The target is a CRM domain-containing protein from Desulfurococcaceae.

Target sequence: MRVDEEVHDKGIRERIKARIAGKTDLQLGKNGLTQGFIDEVKLRLEKHGVVKIRVLKSFRSNYTGDLEELAERIAGLSGGRVYEVRGFTITLVATPRREGEGRPG

Starting nanobody, numbered sequentially along the chain: EVQLVESGGGLVQPGGSLTLSCAASRFTFTDANMAWYRQAPGKKRELVAGIYSGGSARYDDSVKGRFTISRDNAKNSVYLQMNSLRAEDTAVYYCARSRRFLTPGSVDVWGQGTLVTVSS

Computed backbone of the complex, before any changes:
């Protein structure tokens, strides 16, 4: 039994490829990191395995950290992991079930 | 057994350059987040640069504009190009694999380390 996670991760990588060229799924604006926003991220990770988030100027104007820290925080709250941070877009992907590190609470 | 093997460390003058390499064995890291950490004497091990599975990079503020992390997934390798080196860059540099976060607590594989000394 070698690496059974590789077979499952190929499915996620193919879904990531399909979404990379697409429009952003969610926008993070002046309302910030509300529970409603995090719940929406979790839903999309559960349904699609990937979510693209555009970080709007209205959020950035009051945010002093870097976008990579923000991305890792959202990943932690939603149970995902950071796939990439490019420009003002954060891409998160679902984590394999066997780690469990990103589970809420 | 999974291993990370660093190379490229050495002695260099201030303002000089080095390229660190990290080769991974016996795993696929196309879905792993990889990073370089460093530890100077008497200090905690700290993130220098990370590279996410999608290829985007994160840098500590002290190295931005001077260091560049890259990955070659076909060769299971990660690189750190270090330019404009300063005395404060002297440290043991560690390659690391993280499955989720670019923090020491999320590292599941550490390399043995390679020493970089920046001295006139």
């Amino acid at each position: 039994m070698r690496v059974d996670e590789e077979v499952h991760d190929k499915g996620i990588r193919e879904r990531i490829k399909a979404r990379i060229a697409g429009k952003t799924d969610l926008q993070l604006g002046k309302n910030g990191l509300t529970q409603g926003f995090i719940d929406e991220v979790k839903l999309r990770l559960e349904k699609h395995g990937v979510v693209k988030i555009r970080v709007l100027k209205s959020f950035r104007s009051n945010y002093t950290g870097d976008l990579e820290e923000l991305a890792e925080r959202i990943a932690g709250l939603s149970g995902g992991r950071v796939y990439e941070v490019r420009g003002f877009t954060i891409t998160l992907v679902a984590t394999p079930r066997r780690e469990g590190e990103g589970r809420p609470g | 057994e999974v291993q990370l093997v660093e190379s490229g460390g050495g002695l260099v003058q201030p303002g000089g350059s080095l390229t660190l390499s990290c080769a991974a064995s016996r795993f696929t890291f196309t879905d792993a987040n990889m990073a370089w950490y460093r530890q100077a004497p008497g200090k905690k091990r700290e993130l220098v640069a990370g590279i996410y599975s999608g290829g985007s990079a994160r840098y500590d503020d002290s190295v931005k504009g001077r260091f560049t992390i890259s990955r070659d997934n076909a060769k299971n390798s990660v690189y750190l190009q270090m330019n404009s080196l300063r005395a404060e860059d002297t440290a043991v540099y560690y390659c690391a694999r993280s499955r989720r976060f670019l923090t020491p607590g999320s590292v599941d594989v550490w390399g043995q380390g390679t020493l970089v000394t920046v001295s006139s």

All structures and binding effects described here are computed rather than measured.

The first variant carries Y52L in the binder's CDR2. Y52 hydrogen-bonds to target E72 and lies against both that helix residue and V82, on a target strand. The predicted binding outlook for Y52L is strongly negative. The variant has no reliable modelled placement, so its contacts are unknown. Leucine lacks both the hydroxyl and the flat ring of tyrosine, which suggests that hydrophobic character alone is insufficient here.

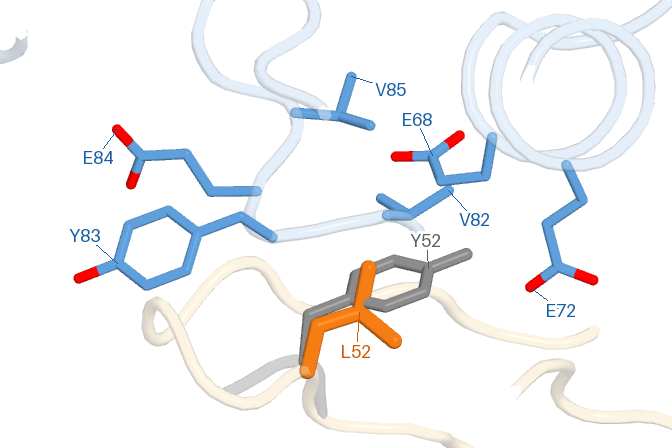
Y52L laid onto the earlier design's pose, with the old side chain in gray, the new one in orange and target residues, including E72 and V82, in blue. Each close-up shows one of several predicted models, with close polar atoms joined by dashes; the text goes by what most predictions agree on, which may be fewer bonds.

Y52H replaces the same tyrosine, which bridges target E72 and V82, with a smaller polar ring. This variant looks like a large step backward in the predictions. No dependable binding arrangement emerges. Histidine can form hydrogen bonds, but it may be too short to reach E72 while also covering V82.

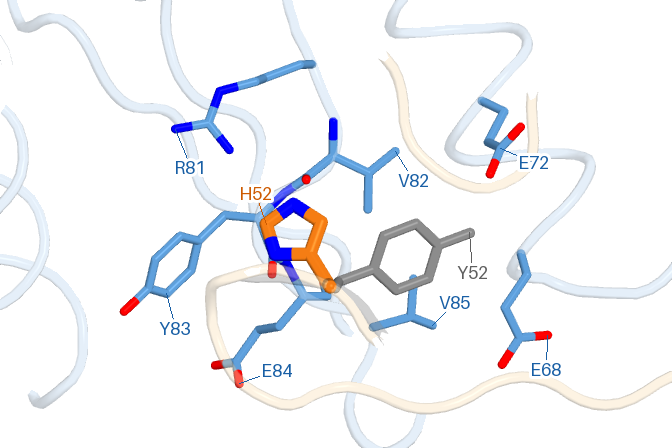
Y52H overlaid on the earlier pose, near target E72 and V82.

R58D reverses the charge of a CDR2 arginine that rests against target E68 and forms a salt bridge with E72. As a result, much of the predicted affinity is lost. The variant cannot be placed with confidence. A likely reason is that aspartate removes the salt bridge and brings negative charge toward an already acidic helix.

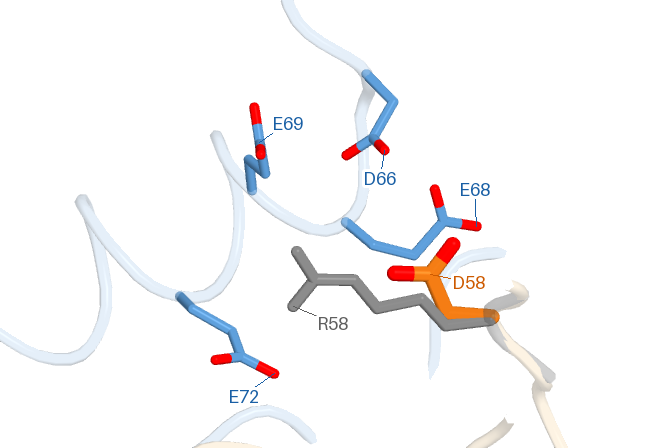
R58D on the earlier pose, with target D66, E68, E69 and E72.

S53R and R100N are made together. Binder S53 hydrogen-bonds to target R81, while R100, in CDR3, bonds to the backbone of target G80 and touches T95. Against the running best, this pair is predicted to underperform by a wide margin. Its contacts are unresolved. An arginine at position 53 could repel target R81, and asparagine has less reach at position 100, but the two effects cannot be separated.

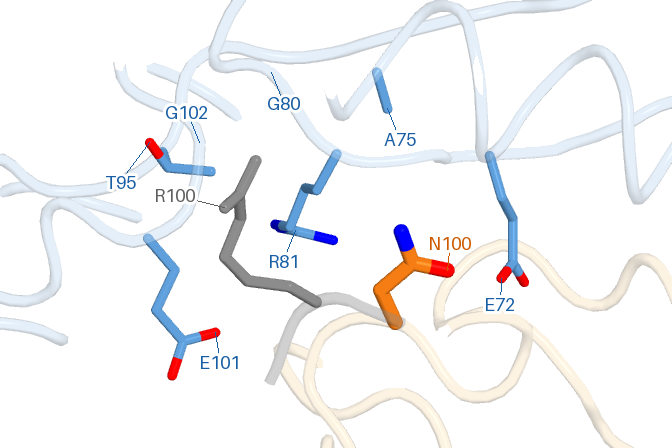
R100N superimposed on the earlier pose, near target G80, R81 and T95.

S56M lengthens a CDR2 serine that sits against target V85 and hydrogen-bonds to its backbone. The computed binding outlook is strongly negative. The modelled placement is uncertain, but methionine has no hydroxyl to keep that bond and may be too large to fit so close to the strand.

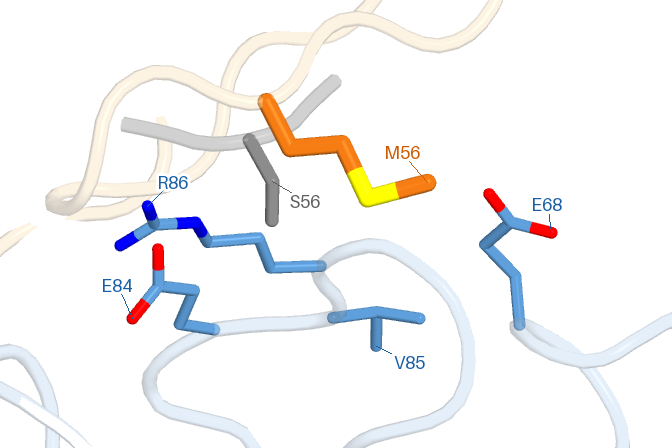
S56M with target E84, V85 and R86.

Y52D puts a short acidic side chain in place of the binder tyrosine that contacts target E72 and V82. In the predictions, it looks like a major setback. No trustworthy complex is obtained. Aspartate probably gives up the ring's packing while placing a like charge near E72.

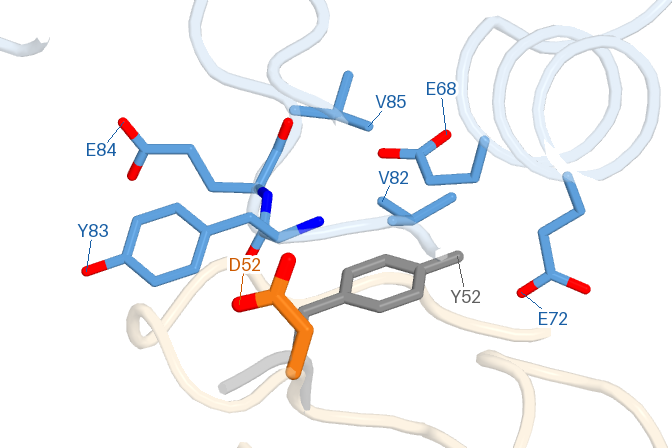
Y52D laid onto the earlier pose, beside target E68, E72 and V82.

Y52F and S53I remove two neighboring binder hydroxyls, which bond to target E72 and R81 respectively, while keeping a ring at position 52. As a result, predicted affinity toward the target falls. The new contacts cannot be assigned reliably. The drop is milder than with the earlier Y52 substitutions, consistent with some value in the ring itself, although S53I prevents a clean comparison.

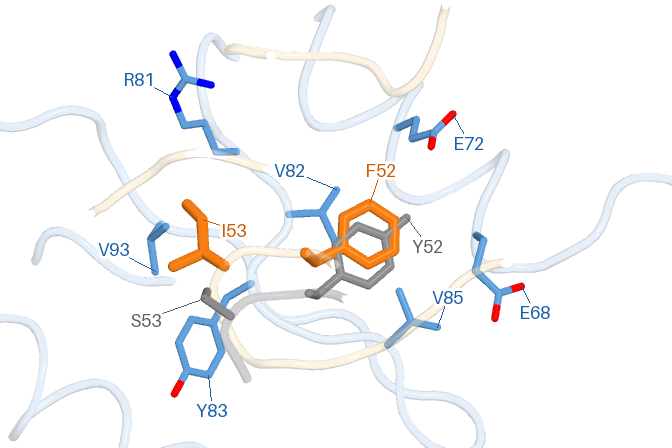
Y52F and S53I with target E72, R81, V82 and Y83.

The next variant combines T30S in CDR1 with R58E. Binder T30 hydrogen-bonds to target R13, and R58 pairs with target E72 alongside E68. The computed standing of this set is far below the running best. It adopts no well-defined position on the target. Charge repulsion at position 58 would agree with the R58D result, though T30S may also contribute.

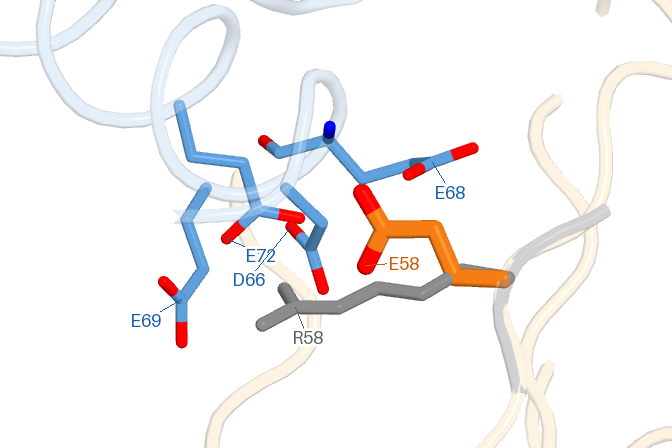
R58E overlaid on the earlier pose, with target D66, E68, E69 and E72.

R100E reverses the charge of the CDR3 residue that contacts target T95 and the G80 backbone. The predicted binding outlook is neutral, and the substitution is not kept. E100 loses the G80 bond but still touches T95, and it lies against target R98, forming a salt bridge. Binder R99 also gains a backbone hydrogen bond to target R81. These new interactions plausibly offset the lost one.

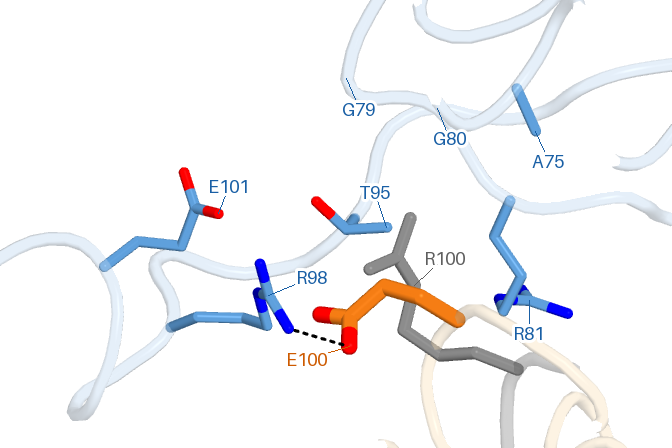
R100E with target G80, T95 and R98.

S56D introduces a carboxylate where the binder's serine bonds to the backbone of target V85. This variant looks like a large step backward for modelled binding. Its placement is unreliable. Aspartate normally cannot donate a hydrogen bond as serine does, and its charge may be costly to bury against the strand.

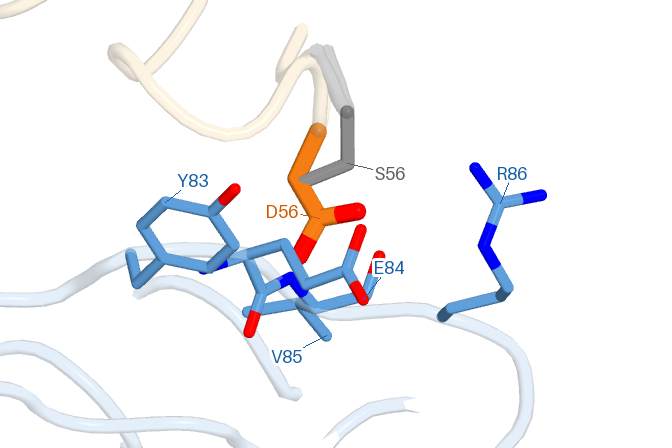
S56D on the earlier pose, beside target Y83, E84, V85 and R86.

A32Y and F101L are applied to the starting design, which is still the running best. A32 in CDR1 has no steady target contact, while F101 in CDR3 covers target helix residues A75 and G76. With these substitutions, predicted affinity is gained, and both are carried forward. Y32 only grazes target R81, and L101 makes a backbone hydrogen bond to E72. Elsewhere, binder R58 gains a salt bridge to target D66, and binder R99 and L102 meet target T95 and E69 respectively. Binder D31 loses its salt bridge to target R13, and binder R100 loses its G80 and T95 contacts. The benefit may come from this broader resettling, and neither substitution can be credited alone.

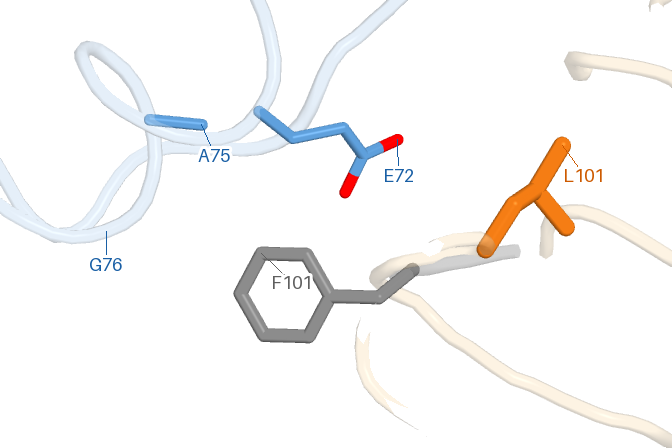
F101L with target E72, A75 and G76.

L102R places a positive charge in CDR3, where leucine lies against target E68, E69 and E72. Relative to the running best, it is predicted to underperform badly. No convincing bound arrangement is found. Although these neighbors are acidic, leucine probably fits against their nonpolar portions in a way that the longer, charged arginine cannot.

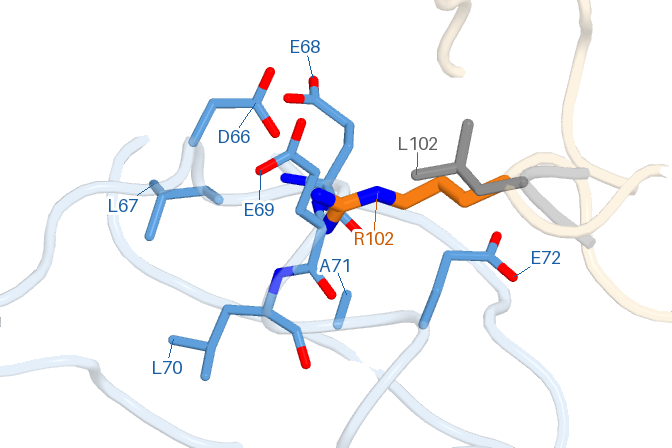
L102R superimposed on the earlier pose, near target E68, E69 and E72.

S56T adds a methyl group to the binder serine that bonds to the target V85 backbone. The binding outlook, as computed, is strongly negative. The contacts of T56 remain uncertain. Because threonine retains a hydroxyl, this result, together with S56M and S56D, suggests a site with little room for anything larger than serine.

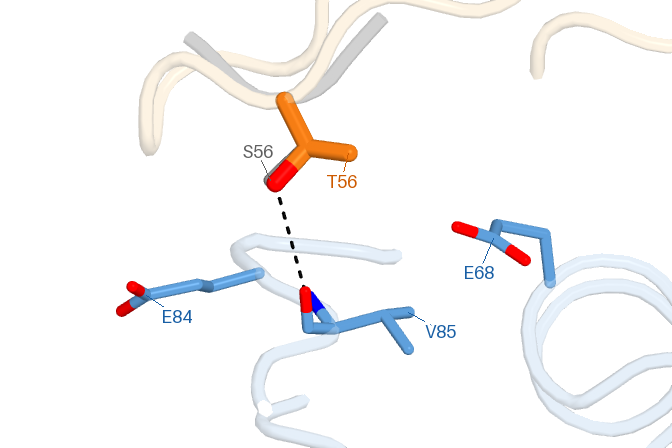
S56T with target E68, E84 and V85.

Y52D is now made in the design carrying A32Y and F101L, where Y52 still contacts target E72 and V82. It again looks like a severe setback in the predictions. The binder adopts a different pose, in which D52 merely brushes target D66. This shift supports the inference that the tyrosine helps set the binder's orientation.

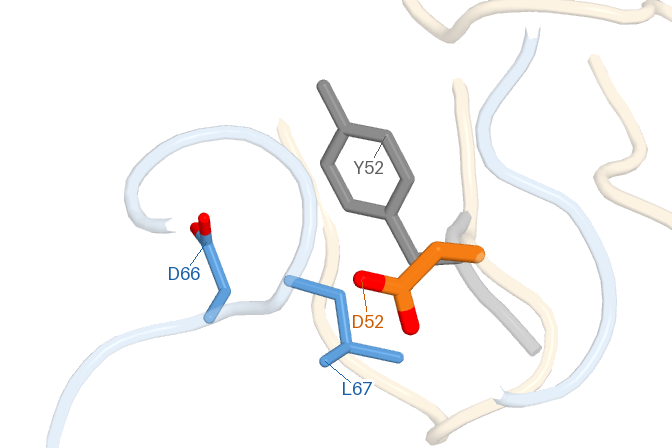
Y52D with the old binder laid onto the new pose, near target D66 and L67.

S106D adds a negative charge at a CDR3 position with no steady target contact. As a result, predicted affinity rises substantially, and the variant becomes the running best. D106 has no steady contact either. Binder framework residue K64 gains a salt bridge to target D66 as binder R58 loses its own, and binder R100 now bonds to the target A75 backbone and touches G79. Binder L101 loses its backbone bond to target E72, and L102 its contact with target E69. An indirect effect on the loop is possible, but the contacts do not explain the size of the gain.

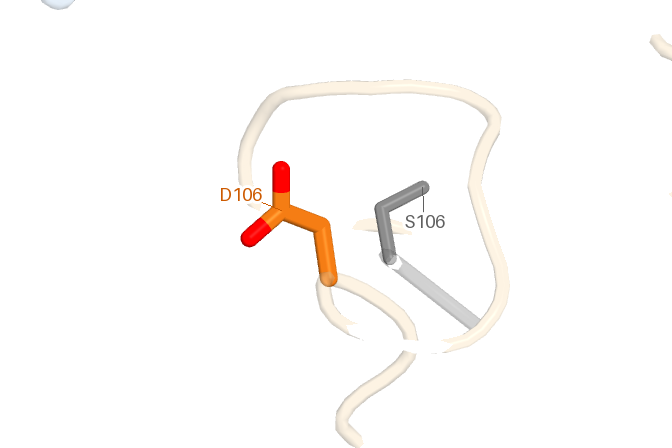
S106D, with no target residue close enough to be drawn.

S53M replaces a CDR2 serine that, in the running best, hydrogen-bonds to target R81 and touches Y83. The variant is predicted to outperform the running best and takes its place. M53 gives up the hydrogen bond and lies against both R81 and Y83. Its flexible, nonpolar side chain probably suits the surface formed by the arginine's aliphatic stem and the tyrosine ring.

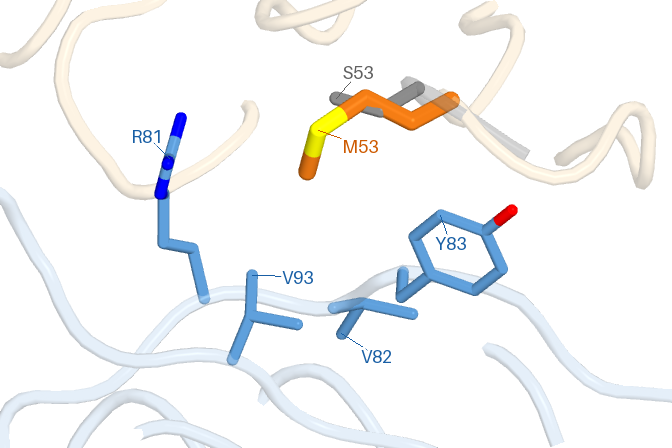
S53M with target R81, V82, Y83 and V93.

T30S and M53K alter the binder threonine bonded to target R13 and the methionine resting on target R81 and Y83. The predicted binding outlook for the pair is strongly negative. No reliable placement results. Lysine near R81 may be repelled, as proposed for S53R. However, neither basic substitution is tested alone, nor is T30S, so the cause remains open.

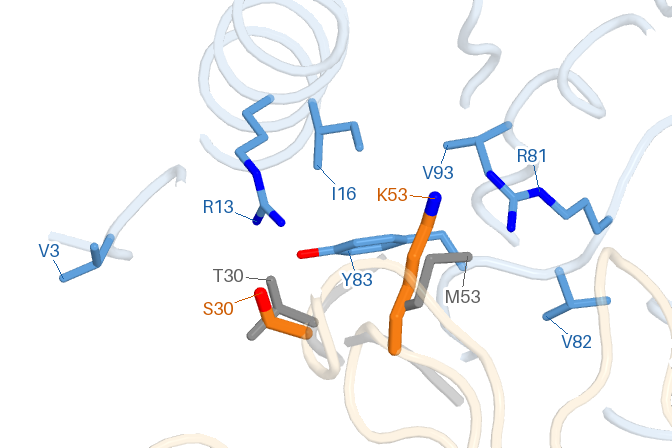
M53K and T30S on the earlier pose, with target R13, R81 and Y83.

T28E introduces an acidic residue in CDR1, where threonine makes only glancing contact with target E5 and R13. In the predictions it looks like an even trade, and it is not carried forward. E28 just reaches R13 and forms no salt bridge, so the position is probably too peripheral to matter much.

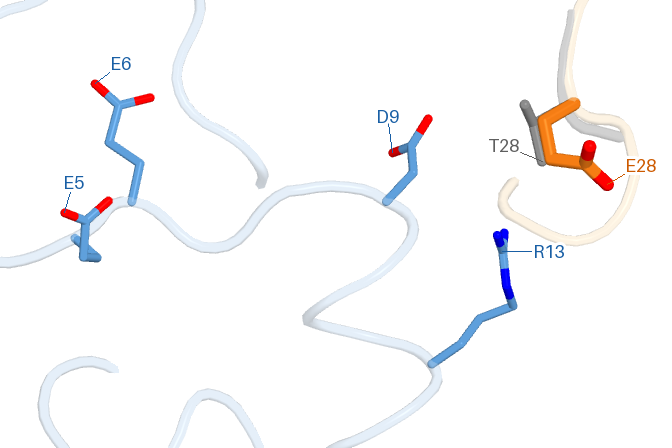
T28E with target E5, E6, D9 and R13.

The best design overall carries A32Y, S53M, F101L and S106D. It is predicted to bind far better than the starting nanobody, and its interface is modelled with confidence.

Final sequence: EVQLVESGGGLVQPGGSLTLSCAASRFTFTDYNMAWYRQAPGKKRELVAGIYMGGSARYDDSVKGRFTISRDNAKNSVYLQMNSLRAEDTAVYYCARSRRLLTPGDVDVWGQGTLVTVSS

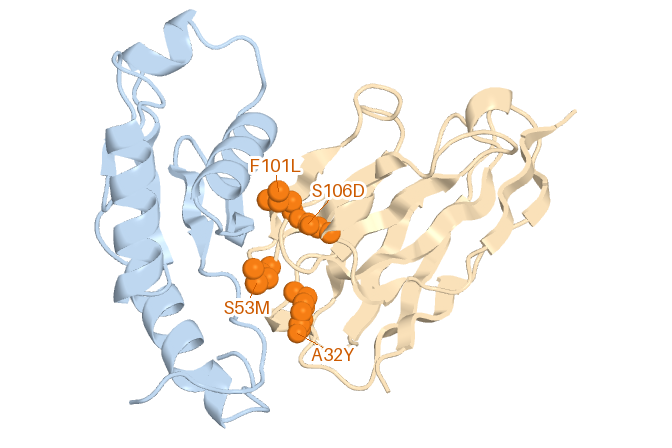
The whole final complex, with the target in pale blue, the binder in pale orange and the side chains that differ from the start as orange spheres.

Against this target, the predictions favor a binder whose CDR2 spans the strand from R81 to R86 and the acidic helix bearing E68 and E72. Binder position 52 favors tyrosine, whose ring and hydroxyl connect target V82 and E72. Position 56 favors a small serine against the target V85 backbone, and position 58 an arginine beside the acidic helix. Methionine at position 53 improves on serine, apparently by covering target R81 and Y83. Binder G54 adds backbone hydrogen bonds to target Y83 and R86.

Around this core, binder T30 and D31 engage target R13, binder N33 bonds to the target V82 backbone, and binder K64 pairs with target D66. In CDR3, leucine is favored over arginine at position 102, whereas position 100 accepts either charge in the starting design. Binder L101, which covers target A75 and G76 in the final complex, is supported only together with Y32. Aspartate at position 106 is strongly favored despite having no steady contact.

The predictions argue against replacing binder Y52, enlarging S56, placing an acid at position 58 or putting arginine at position 102. Less certainly, they also disfavor a positive charge at position 53, next to target R81.